Interviewer: The target is MJ0042 family finger-like domain-containing protein, with this sequence: MTDMSYLDGNMLDGPLRELFAVDLSAATGRCEHCGASGPMAALHVYSHAPGLIGRCPNCEAVMLRLVRSPGWARLDLRGTTYLQVPMPLDQPHPGPL

The starting minibinder is: PIVLIIPLKGVPVSKEIFKYMMNNIMEQLETVKLTLYYLRFFYYLYLRTIKNAKNPSKEQLKLIKKARKILRKEHKKILKEEGYSEKEIKRIMQ

Computed backbone of the complex, before any changes:
Amino acid sequence: MTDMSYLDGNMLDGPLRELFAVDLSAATGRCEHCGASGPMAALHVYSHAPGLIGRCPNCEAVMLRLVRSPGWARLDLRGTTYLQVPMPLDQPHPGPL
Amino acid sequence: PIVLIIPLKGVPVSKEIFKYMMNNIMEQLETVKLTLYYLRFFYYLYLRTIKNAKNPSKEQLKLIKKARKILRKEHKKILKEEGYSEKEIKRIMQ
Repeated sequence: MTDMSYLDGNMLDGPLRELFAVDLSAATGRCEHCGASGPMAALHVYSHAPGLIGRCPNCEAVMLRLVRSPGWARLDLRGTTYLQVPMPLDQPHPGPL
Repeated sequence: PIVLIIPLKGVPVSKEIFKYMMNNIMEQLETVKLTLYYLRFFYYLYLRTIKNAKNPSKEQLKLIKKARKILRKEHKKILKEEGYSEKEIKRIMQ
């Protein structure tokens, strides 16, 4: 019996806010596997020490993996076609370097 | 399609991890088809990564300079693809 308890995508708010200083749980993502689009808050989130896995609520394919290490984190979005974050106040264009 | 390697505030990383972060940025900028939206994440990552190296070594400075050139090149390329004129691009990129 592999009843893996999951939490909704709001569980990503704290970890992602720590990383980006924006609320990525309000972002819209598109599943690479099935093409379903929706808020990241709707992802099925599973705890996988030392990190989190977010799965598509439509097809359960992995859309994101977050793993923390000392001093840095790895956020793998290869299962997400795009991630659209509402950041119009932050930067409408990348700044010059 | 992207993988982000994100330095945490207040915890310095080794020179090896710094190199890994900068190489990850540069590799994806050159291999992944990006939009202006995703390019913003790489600008944020670049800036956060260079802040992690307060007194960068000579090797780190080379990586910073190289990554900056690649970021600016890809930024200009995406602006052209989005239909911006050369005058507009010059103004944005100053």

Designer: Every structure here is computed rather than measured, as is every verdict on whether a mutation strengthens, weakens or preserves binding.

Interviewer: The binder's strand residue Ile6 touches target Leu19 and Phe20, and Leu71, in its third helix, touches target Leu97. Tell me plainly whether Ile6→Ala with Leu71→Ile helps or harms binding.

Designer: Harms, by prediction. The mutant has no reliable modelled placement. Alanine may leave a hydrophobic gap, though either mutation could be responsible.

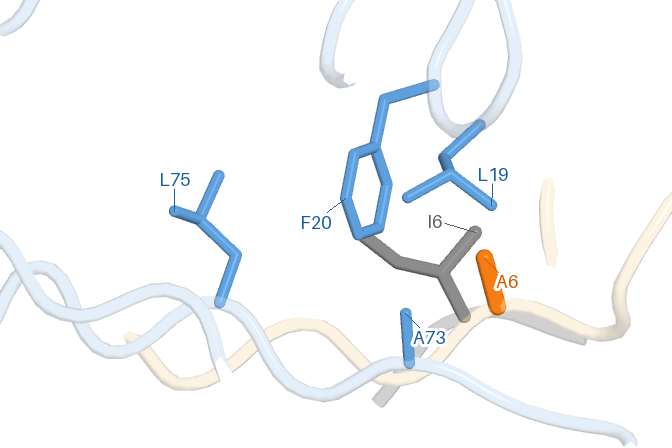
Binder Ile6→Ala beside target Leu19 and Phe20, with the old side chain gray, the new one orange and target residues blue. Here and below, any dashes link polar atoms that lie close in one sampled model; only those that persist from model to model count as bonds in the text.

Interviewer: Binder Pro7, in the strand, grazes target Gly71 and Trp72, while second-helix Tyr43 rests on target Pro94 and Leu97. Does Pro7→Ile with Tyr43→Arg make the binder stickier?

Designer: No, far less sticky in the prediction, with no dependable contacts to read. Losing proline's rigidity or tyrosine's ring could matter.

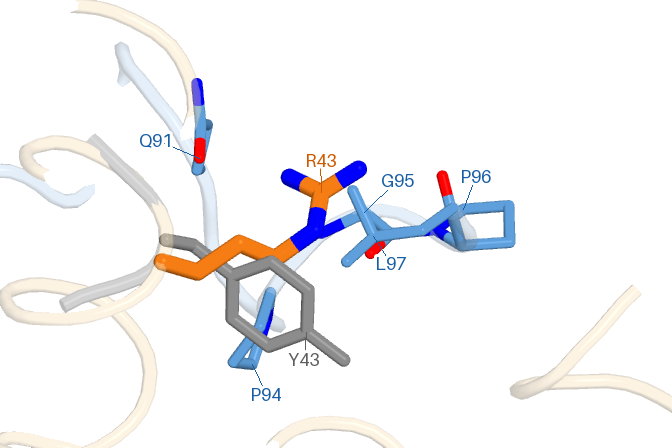
Tyr43→Arg, overlaid on the earlier pose, near target Pro94 and Leu97.

Interviewer: Two binder loop residues pack and form backbone hydrogen bonds, Ile2 with target Leu77 and Leu8 with target Gly71. Should I expect Ile2→Glu with Leu8→His to leave binding intact, or change it?

Designer: Expect a large change for the worse. The pose becomes uncertain, perhaps because both ends of the strand are disturbed together.

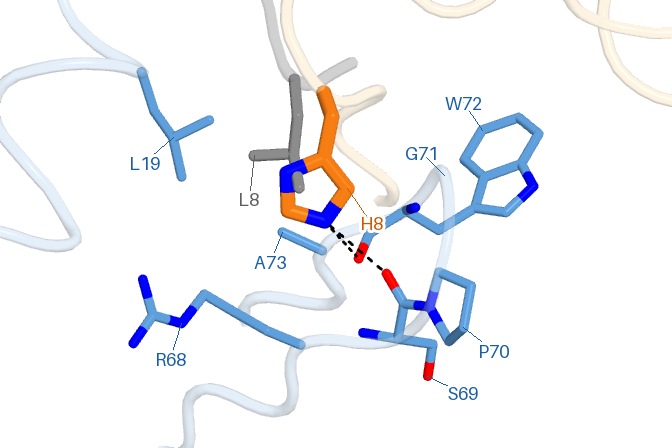
Leu8→His beside target Gly71 and Trp72.

Interviewer: In the binder's helices, Leu39 meets target Pro94, and Arg68 hydrogen-bonds to the backbone of target Leu97. Does Leu39→Ala with Arg68→His help or harm?

Designer: It harms predicted binding badly. No clear arrangement emerges, but these shorter side chains may struggle to reach the target's tail.

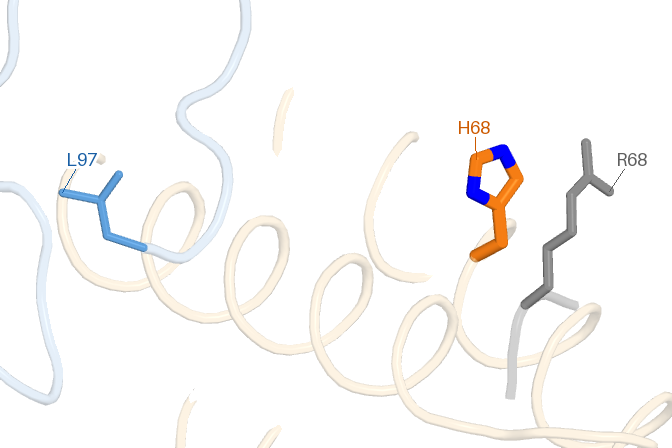
Binder Arg68→His beside target Leu97.

Interviewer: Binder Ile2 lies against target Leu77, and second-helix Tyr46 against target Leu97. Is the binder stickier with Ile2→Tyr and Tyr46→Phe?

Designer: No, it is predicted to be less sticky, and its placement is doubtful. Tyrosine may fit poorly at position 2, or the hydroxyl at 46 may matter.

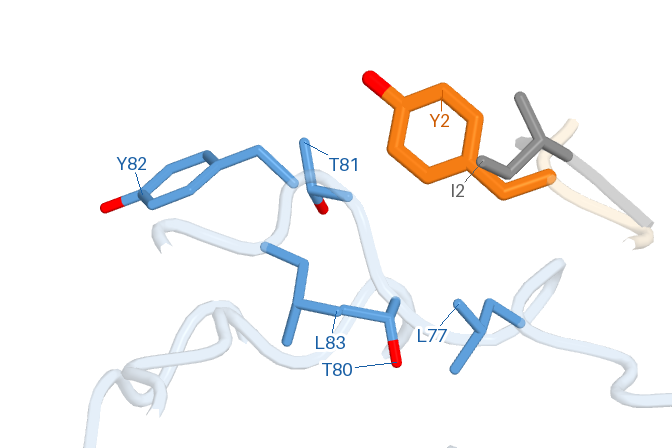
Ile2→Tyr among target Leu77, Thr81 and Tyr82.

Interviewer: Suppose Ile2→Tyr comes instead with Val13→Asn, at a binder loop position touching target Gly71. Does binding stay intact?

Designer: It is computed to change much for the worse, without a trustworthy pose. Suspicion falls on the shared tyrosine, but asparagine also replaces a hydrophobic side chain.

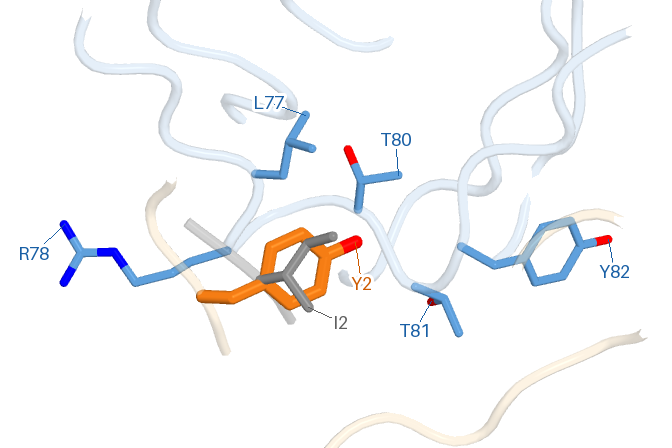
Ile2→Tyr near target Leu77, Arg78 and Thr80.

Interviewer: The binder's terminal Pro1 touches target Thr81. Its second-helix Tyr38 packs against target Tyr82 and Leu83, hydrogen-bonding to the latter's backbone. Plainly, does Pro1→Gly with Tyr38→Glu help or harm?

Designer: It helps greatly in the prediction, and this mutant becomes the template for further mutations. Glu38 keeps only the packing on target Tyr82, Gly1 makes faint contacts, and binder Ile92 gains target His93. The contacts hardly explain so large a gain, though a flexible terminus or less bulk might ease the fit.

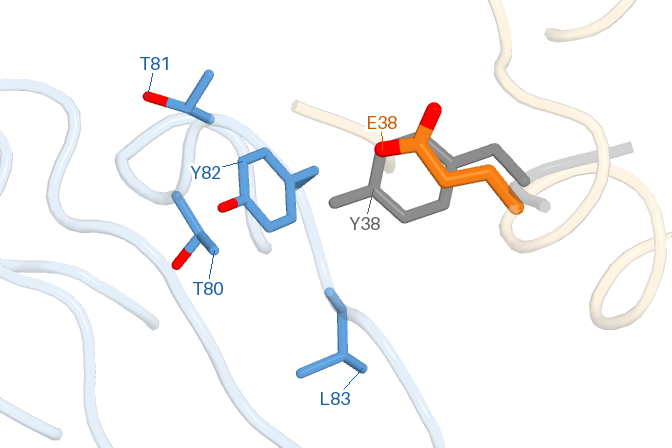
Tyr38→Glu beside target Tyr82 and Leu83.

Interviewer: The template's Ile2 still touches target Leu77, while its terminal Gln94 has no steady partner. Does Ile2→His with Gln94→Ile make it stickier?

Designer: No, the computed binding is far weaker and the pose unresolved. Polar histidine may suit that leucine less well than isoleucine does.

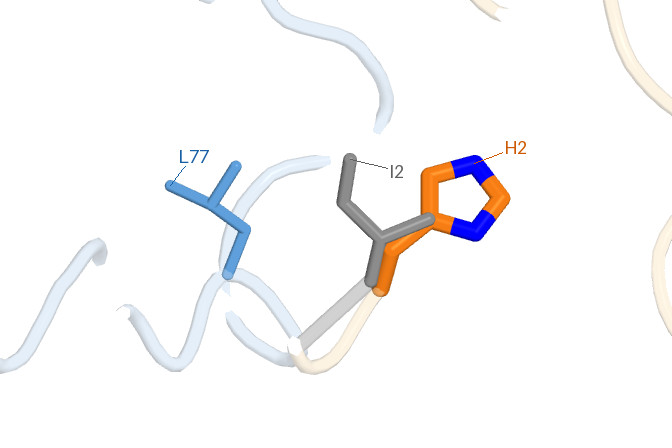
Ile2→His beside target Leu77.

Interviewer: Binder Val3, in the strand, lies across target Arg74, Asp76 and Arg78, and third-helix His75 meets target Pro94. Should Val3→Ala with His75→Ile preserve binding or change it?

Designer: Change it, with a steep predicted decline. The model cannot place this mutant confidently. Alanine probably covers less of the target's strand, and isoleucine may not substitute for histidine's ring.

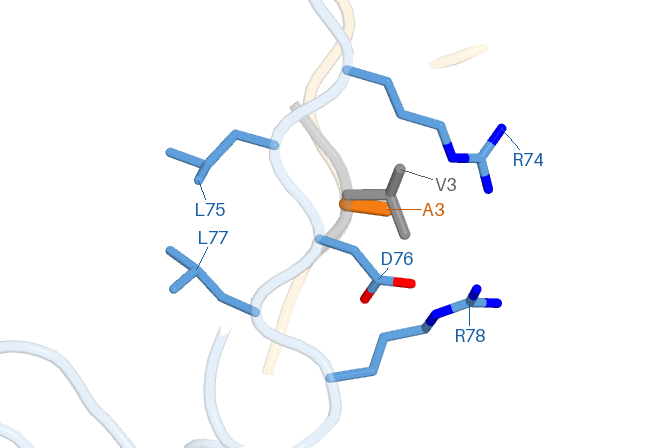
Val3→Ala beside target Arg74, Asp76 and Arg78.

Interviewer: The binder's second-helix Leu45 has no steady target contact, and its fourth-helix Ile92 touches target His93. Does Leu45→Gly with Ile92→Thr help or harm?

Designer: Harms, severely, according to the model, which finds no convincing pose. Glycine may destabilize the helix, while threonine offers less hydrophobic surface.

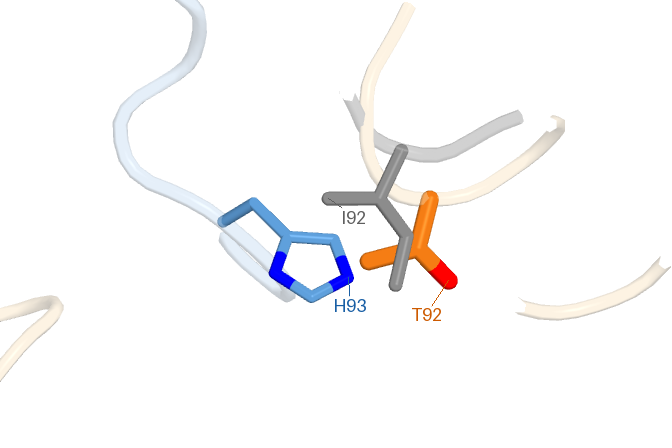
Ile92→Thr beside target His93.

Interviewer: Binder Leu4 packs and pairs backbones with target Leu75, while second-helix Leu36 skims target Pro92 and Pro94. Do Leu4→Glu and Leu36→Gln add stickiness?

Designer: No, the mutant is predicted to be far less sticky. Its contacts are uncertain, but burying a charge against the target's leucine would probably be costly.

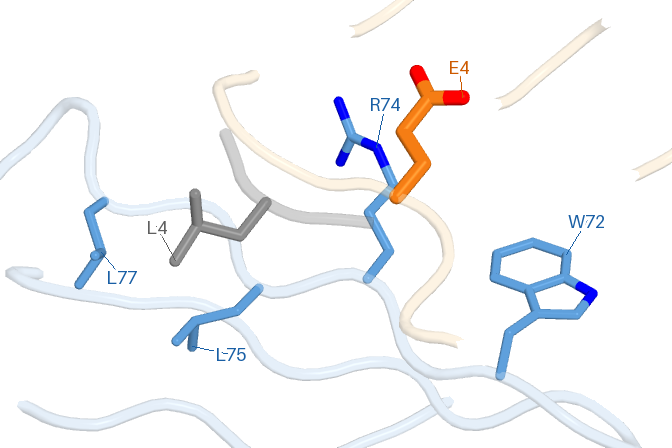
Leu4→Glu, overlaid on the earlier pose, near target Leu75 and Leu77.

Interviewer: Binder Tyr20, in the first helix, touches target Trp72, and binder Tyr43 still meets target Pro94 and Leu97. Would Tyr20→Phe with Tyr43→Arg leave binding intact?

Designer: Expect a change for the worse. Arg43 keeps those partners and hydrogen-bonds to the backbones of target Gly95 and Pro96, but Phe20 loses steady contact. The new bonds may not repay the loss of aromatic packing.

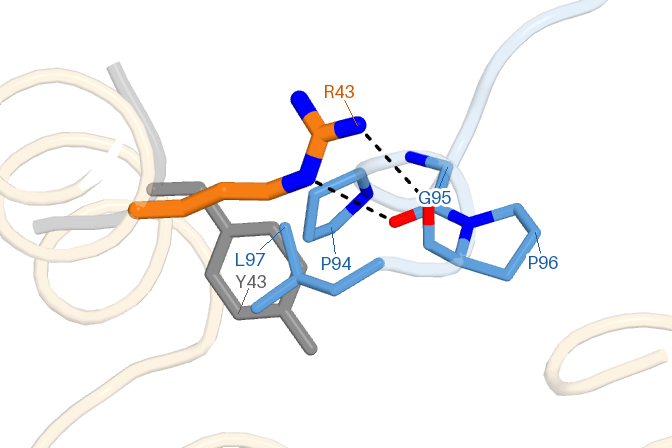
Tyr43→Arg along target Pro94, Gly95, Pro96 and Leu97.

Interviewer: With binder Ile2 on target Leu77 and first-helix Met21 on target Trp72, does Ile2→Ser plus Met21→Trp help or harm?

Designer: It greatly harms modelled binding and leaves the pose unsettled. Serine may be too small and polar, or tryptophan too bulky.

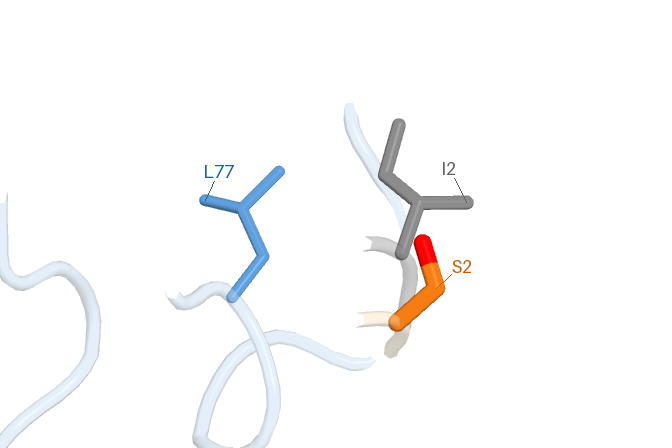
Ile2→Ser beside target Leu77.

Interviewer: Binder Leu8 contacts target Gly71 and Trp72, and first-helix Ile17 just brushes that tryptophan. Does Leu8→Glu with Ile17→Gln make the binder stickier?

Designer: Yes, stickier by prediction, so this is the new template. Glu8 keeps its packing and backbone bond with target Gly71, Gln17 still grazes the tryptophan, and binder Tyr37 picks up target Val85 and Met87. Polar side chains may suit these positions if they are partly exposed, but neither mutation can be credited alone.

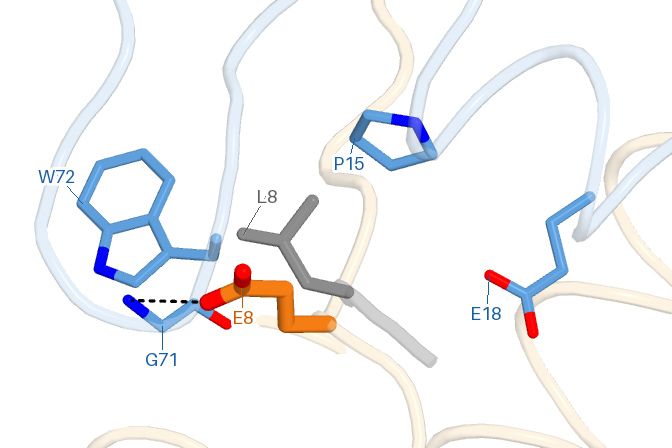
Leu8→Glu near target Glu18, Gly71 and Trp72.

Interviewer: Binder Ile6 now packs against target Leu16 and Leu19, and its loop neighbour Lys9 lightly touches target Glu18. Should I expect Ile6→Phe with Lys9→Asn to change binding?

Designer: Yes, expect it to be far worse. Phe6 meets target Leu19 and Phe20 and keeps its backbone bond to target Ala73, but Asn9 has no steady partner and binder Ile5 loses target Arg74. The ring may shift the strand, and removing lysine may cost some charge attraction.

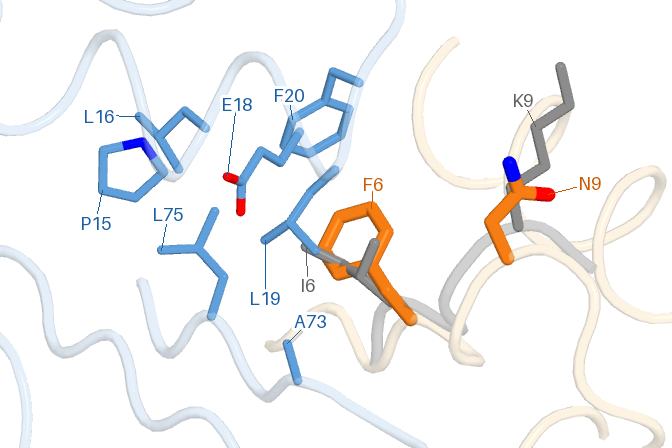
Ile6→Phe and Lys9→Asn near target Leu16, Glu18, Leu19 and Phe20.

Interviewer: Binder Glu8 holds target Gly71, and binder Gln94 scarcely reaches target Pro96. Does Glu8→Tyr with Gln94→Met help or harm?

Designer: Neither, really, in the prediction, so the template stays. Tyr8 adds packing on target Leu19 and Trp72 and hydrogen bonds to the target's backbone at Ser69 and Trp72. Met94 has no steady contact, and binder Val11 loses target Gly71. Position 8's retained backbone bond may matter more than its side chain.

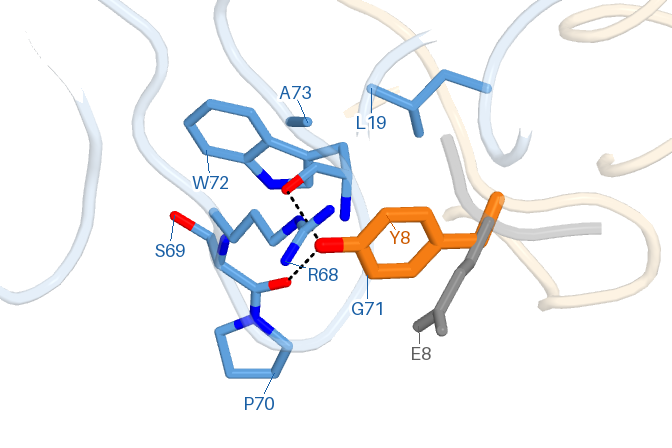
Glu8→Tyr among target Leu19, Ser69, Gly71 and Trp72.

Interviewer: Binder Ile2 sits on target Leu77, and second-helix Phe41 on target Phe20. Is a mutant with Ile2→Gln and Phe41→Gly stickier?

Designer: No, far less sticky as modelled, with no secure placement. Both mutations remove hydrophobic side chains, and glycine may also loosen the helix.

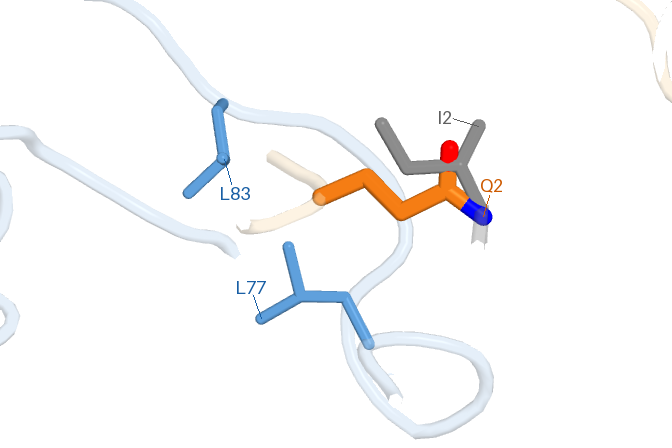
Ile2→Gln, overlaid on the earlier pose, near target Leu77 and Leu83.

Interviewer: Binder Glu38 now only skims target Thr81, Tyr82 and Leu83, while binder Arg68 packs and hydrogen-bonds with target Leu97. Do Glu38→Arg and Arg68→Val leave binding intact?

Designer: They change predicted binding sharply for the worse. Arg38 bonds to the backbone of target Thr81, but Val68 loses hold of the target's tail. That loss or the charge reversal at 38 could be responsible.

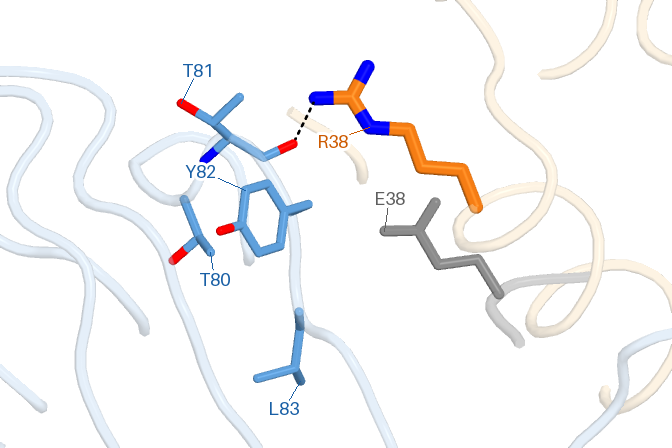
Glu38→Arg beside target Thr81, Tyr82 and Leu83.

Interviewer: In the binder's second helix, Tyr37 touches target Val85 and Met87, and Leu45 now touches target Leu19. Tell me plainly whether Tyr37→Ser with Leu45→Thr helps or harms.

Designer: Helps, by prediction, and both are kept. Ser37 packs on target Gln84 and Val85, hydrogen-bonding to the latter's backbone, and Thr45 meets target Phe20. Binder Thr35 gains a bond to the backbone of target Leu83. Binder Glu8 forms a salt bridge with the target's Arg68, though it also nears the like-charged target Glu18. Smaller side chains may let the helix sit closer without glycine's floppiness.

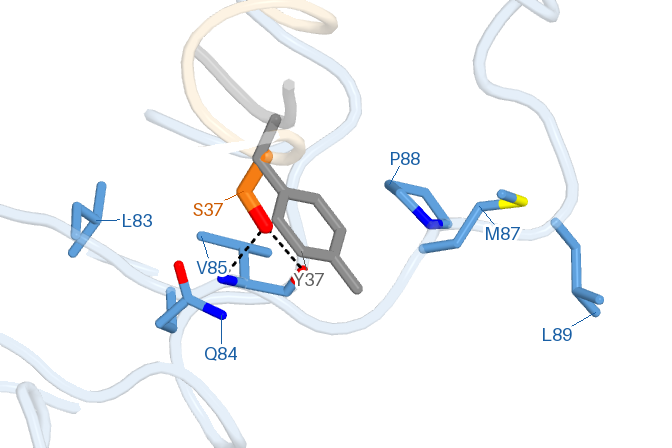
Tyr37→Ser beside target Gln84, Val85 and Met87.

Interviewer: Which design ranks highest overall?

Designer: That last mutant, predicted to bind far better than the start. It carries Pro1→Gly, Leu8→Glu, Ile17→Gln, Tyr37→Ser, Tyr38→Glu and Leu45→Thr.

Its sequence is: GIVLIIPEKGVPVSKEQFKYMMNNIMEQLETVKLTLSELRFFYYTYLRTIKNAKNPSKEQLKLIKKARKILRKEHKKILKEEGYSEKEIKRIMQ

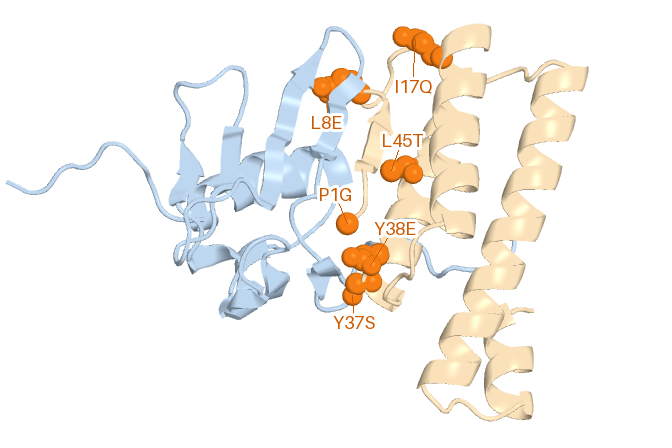
The final complex, with the target pale blue, the binder pale orange and side chains differing from the start as orange spheres.

Interviewer: What does this target want from a binder?

Designer: The predictions favor a strand and flanking loops whose backbone pairs with target Gly71, Ala73, Leu75 and Leu77. Aliphatic side chains at binder positions 2, 3, 4 and 6 cover that stretch and target Leu19 and Phe20, while position 8 accepts glutamate or tyrosine.

In the binder's helices, they favor aromatic Phe41 and compact Thr45 against target Phe20, and small, polar Ser37 with Glu38 along target residues 82 to 85. Binder Met21 covers target Trp72, while the binder's aromatic Tyr43 and Tyr46 and long Arg68 hold the target's tail at Pro94 and Leu97.

Because the mutations come in pairs, each preference is an inference. The predictions argue against polar or aromatic replacements for binder Ile2, charge at 4, alanine or phenylalanine at 6, glycine in the second helix, and shortening the side chains that reach the target's tail.